# A nanobody against a Paracoccaceae ATP-binding protein

A phenylalanine at the end of a helix sits in the middle of this site on an ATP-binding protein from Paracoccaceae, flanked by a second, more charged helix and a long loop. Every structure and outcome here is a prediction, with no measurement behind it.

Target: MRDSFSVTFLASETEARERVCAVAQRLRRAGIATERAGEIELTLAEAVNNVVEHAYAGAAPGPVRLCCDLDGRRLGVRICDLGLALPEGRPPRGKAADLSCPRADLPEGGFGWFLIRAFASSVRYDRCRGRNVLALRFDL

Starting nanobody: DVQLQESGGGLVQAGGSLRLSCAASGSVNSFYILGWWRQAPGKEREFVARILLSGIIKLADSVKGRFTISIDSAENTLALQMNRLKPEDTAVYYCFAYNYGQYWGQGTQVTVSS

Numbering is sequential along each chain, making that phenylalanine the target's Phe119. The nanobody meets the site with its three binding loops, CDR1 to CDR3, and part of its framework. Each step mutates the best design so far, and only improvements are kept.

## CDR1 and CDR3 at the hydrophobic patch

Does Tyr98Glu bind more or less tightly than the starting design? Far less tightly, the prediction says. In CDR3, Tyr98 rests against the target's Phe111, Leu115 and Phe119. With glutamate, no reliable binding pose emerges, probably because burying a charge among these oily side chains is costly.

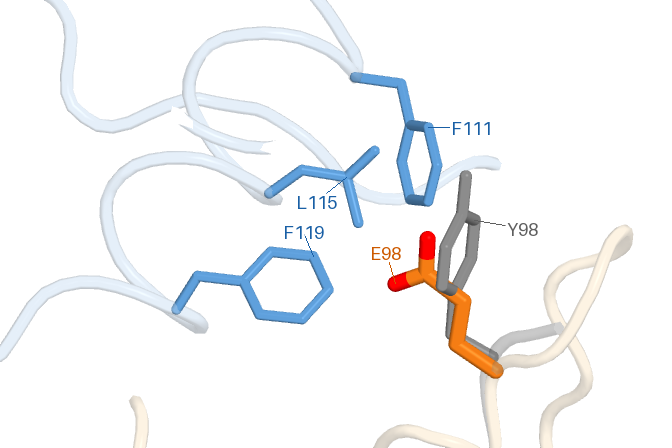
Tyr98Glu laid onto the earlier pose, with the old side chain gray, the new one orange, and target Phe111, Leu115 and Phe119 blue. The close-ups each come from a single predicted structure, whose polar contacts are dashed; only those that persist from model to model count as bonds in the text.

What does Tyr32Leu do to affinity? It has no discernible predicted effect, so tyrosine stays. This CDR1 residue touches the target's Leu42 and Phe119, while leucine keeps only Phe119. The ring and its reach to Leu42 seem dispensable.

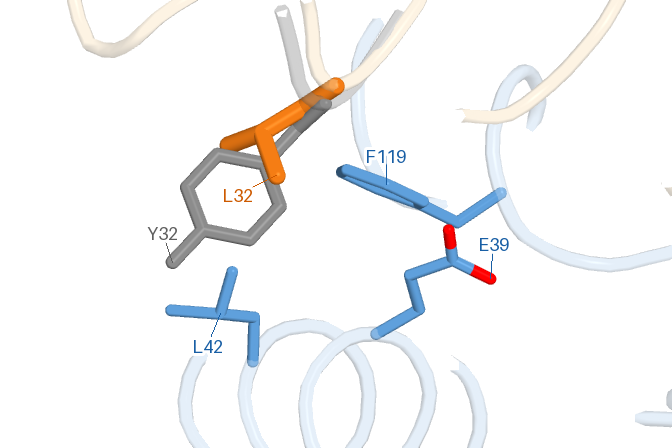
Tyr32Leu beside target Glu39, Leu42 and Phe119.

How does Ile33Val stack up against the best design so far? Far behind in predicted binding. Ile33, also in CDR1, leans on the target's Phe119. Valine is just one carbon smaller, yet the variant cannot be placed with confidence, suggesting that reach matters here.

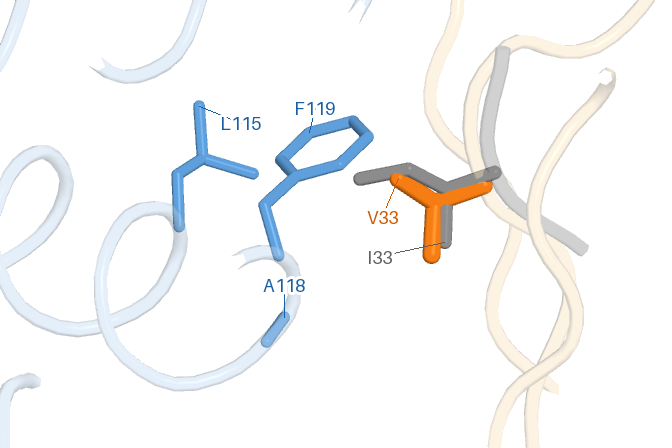
Ile33Val beside target Leu115, Ala118 and Phe119.

Would Tyr98Phe/Gln102Met hurt the binder's grip? No, it is predicted to improve it, and both CDR3 mutations carry forward. Phe98 retains the tyrosine's partners and adds the target's Leu106. Gln102 touches the target's Ala97 and Phe111 and hydrogen-bonds to the Ala97 backbone, whereas methionine lies against Phe114 and Leu115. The binder's Phe96 also reaches target Leu115. Less polar side chains plausibly suit this patch, but neither mutation can be credited alone.

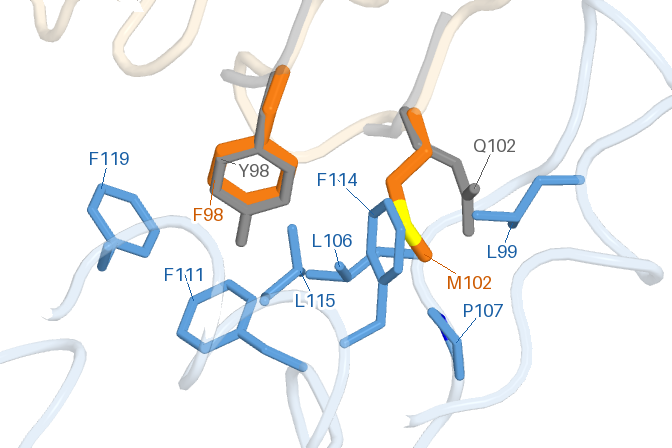
Tyr98Phe/Gln102Met among target Leu106, Phe111, Phe114, Leu115 and Phe119.

## The rim and centre of the site

Would Ile56Met/Lys58Ser hurt how the nanobody sticks? Yes, it is predicted to hurt badly. In CDR2, Ile56 contacts the target's Arg36 and Leu140, while Lys58 hydrogen-bonds to the backbone of target Arg117 and Ala120 and touches Ser121. The variant has no trustworthy pose. Serine may be too short for those bonds, though the flexible methionine could also contribute.

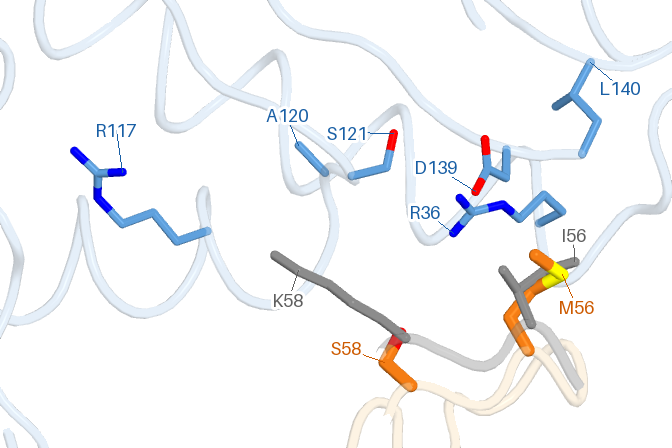
Ile56Met/Lys58Ser with target Arg36, Arg117, Ala120, Ser121 and Leu140.

Is binding tighter or looser with Gly101Val? Much looser, as modelled. Gly101 in CDR3 only grazes the target's Ala104, and valine finds no lasting partner. The contacts do not explain so large a loss; perhaps the loop needs glycine's backbone freedom.

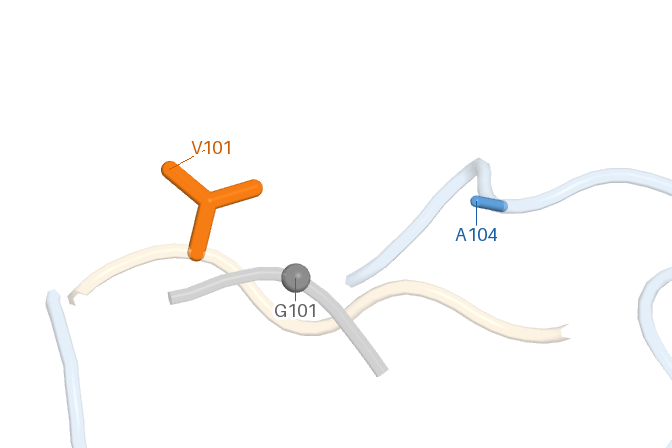
Gly101Val near target Ala104.

How does Ile33Phe affect affinity? Predicted affinity drops steeply. The binder's Ile33 now sits against the target's Ala118 and Phe119, and phenylalanine leaves no convincing pose. Since valine also fares poorly, the space may accept only a narrow range of sizes.

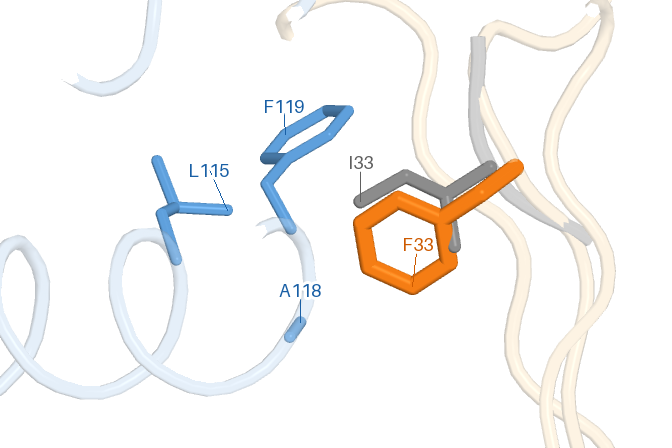
Ile33Phe beside target Leu115, Ala118 and Phe119.

Where does Tyr103Lys stand against the best design so far? Far behind on computed binding. Tyr103 in CDR3 rests on the target's Pro102, and with lysine the pose becomes uncertain. Aromatic rings pair well with proline, and a flexible, charged chain is probably a poor substitute.

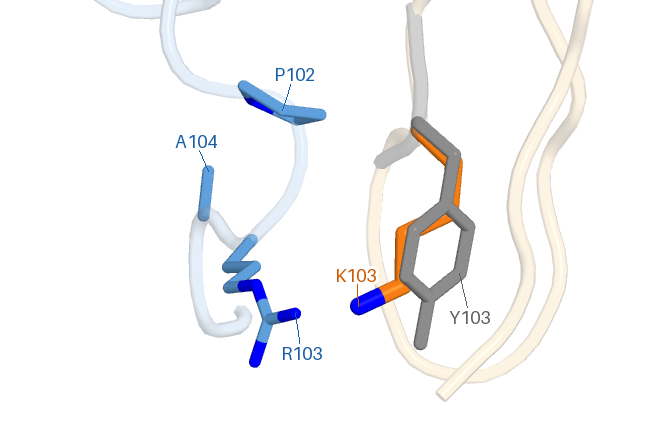
Tyr103Lys laid onto the earlier pose, near target Pro102, Arg103 and Ala104.

Would Ile33Leu weaken the binder's hold? No, it is expected to strengthen it, and leucine carries forward. It touches the same target residues as isoleucine, Ala118 and Phe119. Elsewhere, binder Ser54 gains target Glu35 and binder Met102 gains target Phe111, while binder Phe96 loses target Leu115. Leucine has the same size but branches farther from the backbone, so a better-fitting shape is the likely reason.

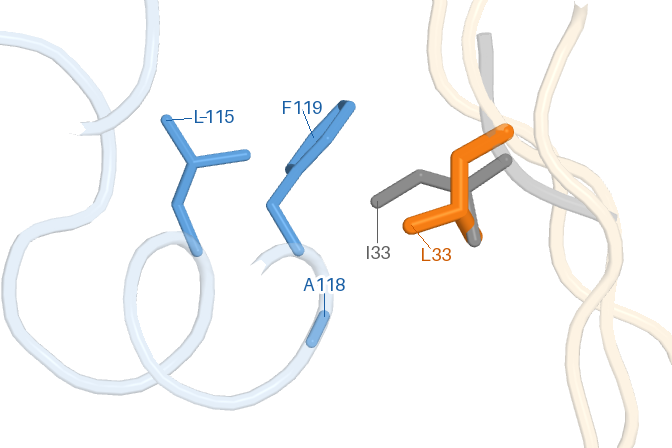
Ile33Leu beside target Leu115, Ala118 and Phe119.

## CDR2, the charged helix and the exposed backbone

Would Leu52Gln/Ile56Thr make the nanobody stick less well? Yes, much less well by prediction. In CDR2, Leu52 covers the target's Glu39 and Phe119, and Ile56 meets its Arg36 and Leu140. The polar pair gives no dependable pose, possibly through lost hydrophobic packing at either position.

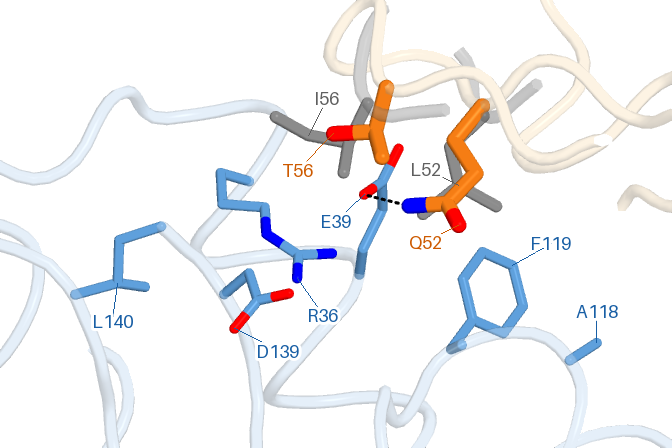
Leu52Gln/Ile56Thr with target Arg36, Glu39, Phe119 and Leu140.

Does Arg50Tyr bind more or less tightly than the best design so far? Far less tightly, as computed. Arg50 in CDR2 hydrogen-bonds to the backbone of the target's Ala118 and Phe119. Tyrosine keeps the Ala118 bond and presses against Phe114 and Ala118, but the nanobody shifts. Its Tyr32 and Trp104 gain contacts, while its Leu33 and Trp37 leave target Ala118 and its Lys58 loses the bond to target Arg117. Arginine's positive tip probably suits the carbonyls at this helix end better.

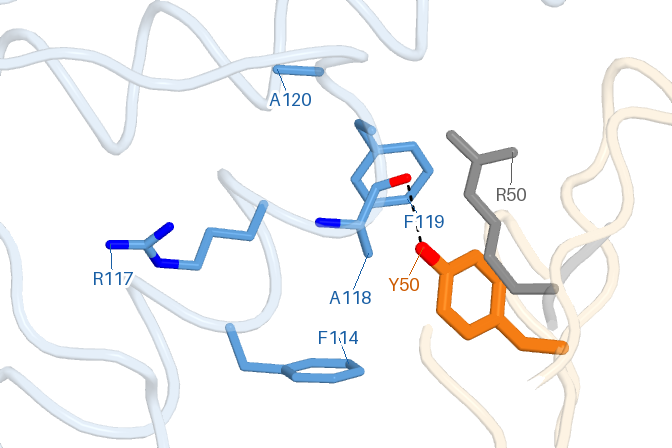
Arg50Tyr with target Phe114, Arg117, Ala118 and Phe119.

What happens to affinity with Ser54Gly? It is predicted to fall sharply. Ser54 in CDR2 touches the target's Glu35 and Arg36, and uses both its backbone and its hydroxyl to hydrogen-bond to target Glu39. Glycine yields no credible pose, perhaps because it removes the hydroxyl and loosens the turn.

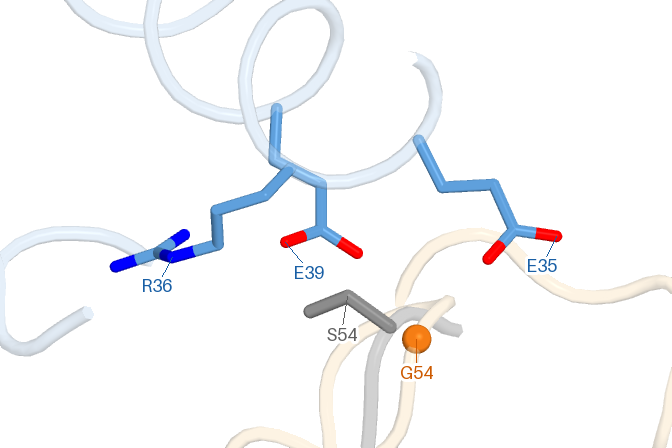
Ser54Gly laid onto the earlier pose, beside target Glu35, Arg36 and Glu39.

How does Lys58Asn/Met102Lys compare with the best design so far? It trails far behind in predicted binding. Asn58 loses lysine's bonds to the target backbone and only brushes Ala120. Met102 by now contacts the target's Ala97, Phe111 and Phe114, with a backbone-to-backbone bond to Cys101; lysine instead lies against Leu106 and Leu115. Either the shorter reach at 58 or the charge at 102 could be responsible.

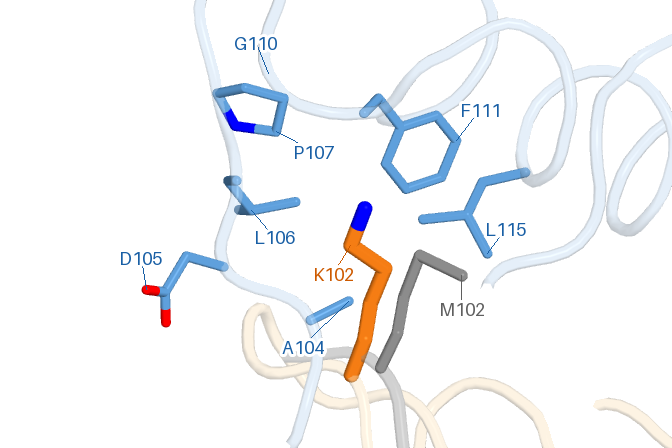
Met102Lys among target Leu106, Pro107, Phe111 and Leu115.

Would Lys58His loosen the binder's grip? Yes, modelled binding weakens greatly. Histidine merely skims the target from Ala118 to Ser121 and at Asp139, without lysine's hydrogen bonds. The binder's Arg50 also moves a bond from the backbone of target Phe119 to that of Arg117. This single mutation suggests that position 58 needs a long, positively charged donor.

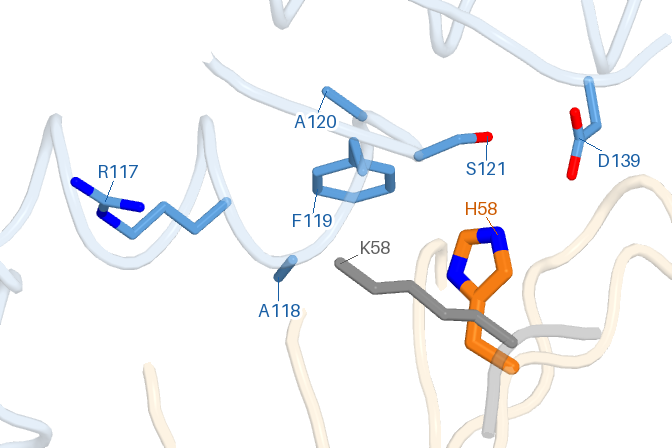
Lys58His with target Arg117 through Ser121 and Asp139.

## The binding loops around Leu42 and Glu39 of the target

Would Tyr32Phe/Arg50Ser hurt how the nanobody sticks? Yes, the predicted harm is large. Phe32 keeps the target's Phe119 and adds Leu42, but Ser50 loses arginine's hydrogen bonds and makes no consistent contact. The binder's Leu33 and Trp37 also leave target Ala118. Given the earlier single mutations at these positions, losing arginine is the likelier cause.

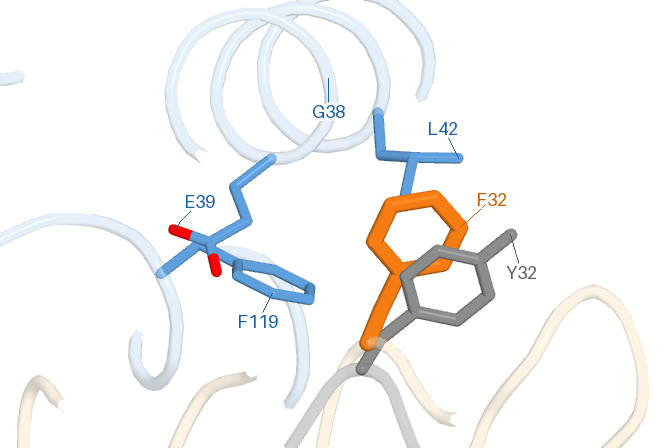
Tyr32Phe beside target Glu39, Leu42 and Phe119.

Is binding stronger or weaker with Tyr100Arg? Weaker, according to the prediction. Tyr100 in CDR3 now lies against the target's Arg103, whereas arginine hardly reaches target Leu106. An aromatic ring can pair favorably with a positive side chain, while another positive charge may be repelled.

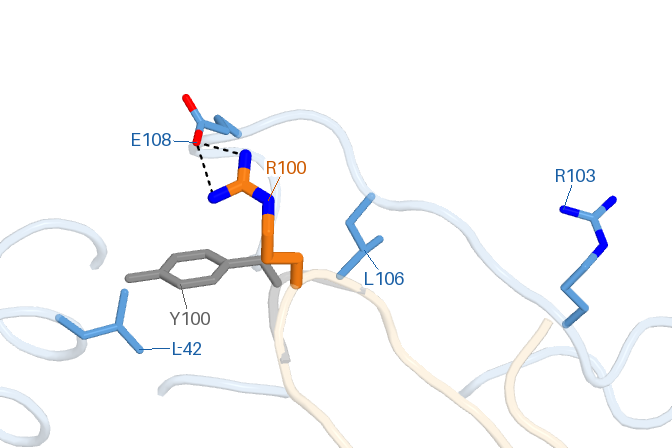
Tyr100Arg with target Leu42, Arg103, Leu106 and Glu108.

What effect does Leu52Ala/Ser54Asn have on affinity? Computed affinity decreases greatly. The binder's Leu52 contacts target Glu39 and Phe119, and its Ser54 hydrogen-bonds to Glu39, but the variant has no well-defined pose. Alanine may leave a gap and asparagine may crowd the CDR2 turn; this step cannot separate the two.

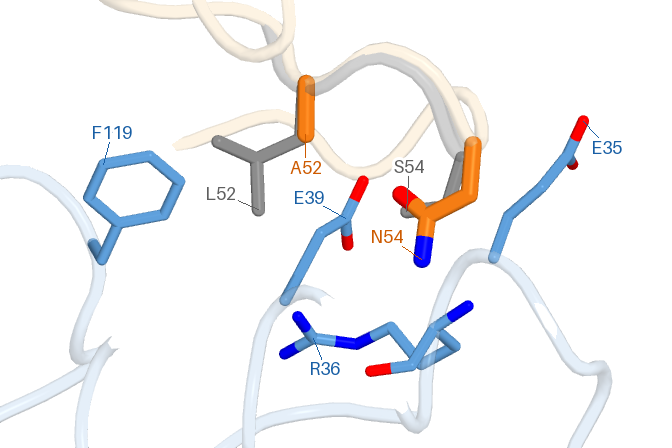
Leu52Ala/Ser54Asn laid onto the earlier pose, with target Glu35, Arg36, Glu39 and Phe119.

## The whole interface

The best design overall carries Ile33Leu/Tyr98Phe/Gln102Met. It is predicted to bind far better than the starting nanobody, with a confidently modelled interface.

Final nanobody: DVQLQESGGGLVQAGGSLRLSCAASGSVNSFYLLGWWRQAPGKEREFVARILLSGIIKLADSVKGRFTISIDSAENTLALQMNRLKPEDTAVYYCFAFNYGMYWGQGTQVTVSS

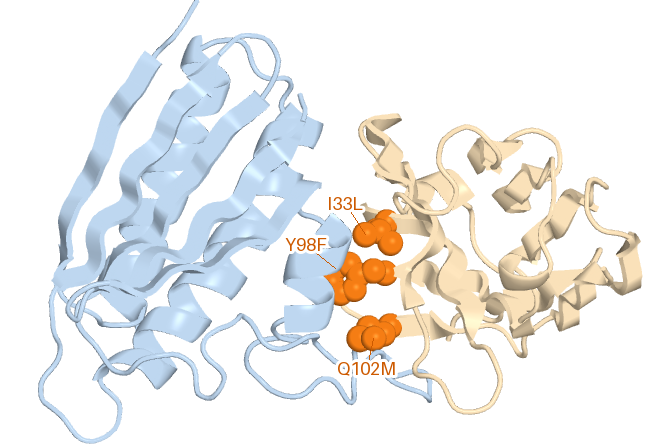
The final complex, with the target pale blue, the binder pale orange and the side chains changed by Ile33Leu/Tyr98Phe/Gln102Met as orange spheres.

The predictions favor a hydrophobic surface over the target's Phe111, Phe114, Leu115, Ala118 and Phe119. The binder supplies it with Leu33 and the Phe98 and Met102 pair, alongside Trp37, Phe96 and Trp104, which remain untested. Position 32 tolerates leucine, but position 33 appears sensitive to both size and shape.

Around that patch, they favor the binder's long, positive Arg50 and Lys58 for bonding to the target backbone, its small Ser54 for bonding to target Glu39, and probably nonpolar side chains at 52 and 56. In CDR3, they favor keeping Tyr100, Gly101 and Tyr103. The changes they count against are putting charges in place of CDR3's tyrosines, shrinking or enlarging residue 33, and replacing the hydrogen-bonding side chains of CDR2.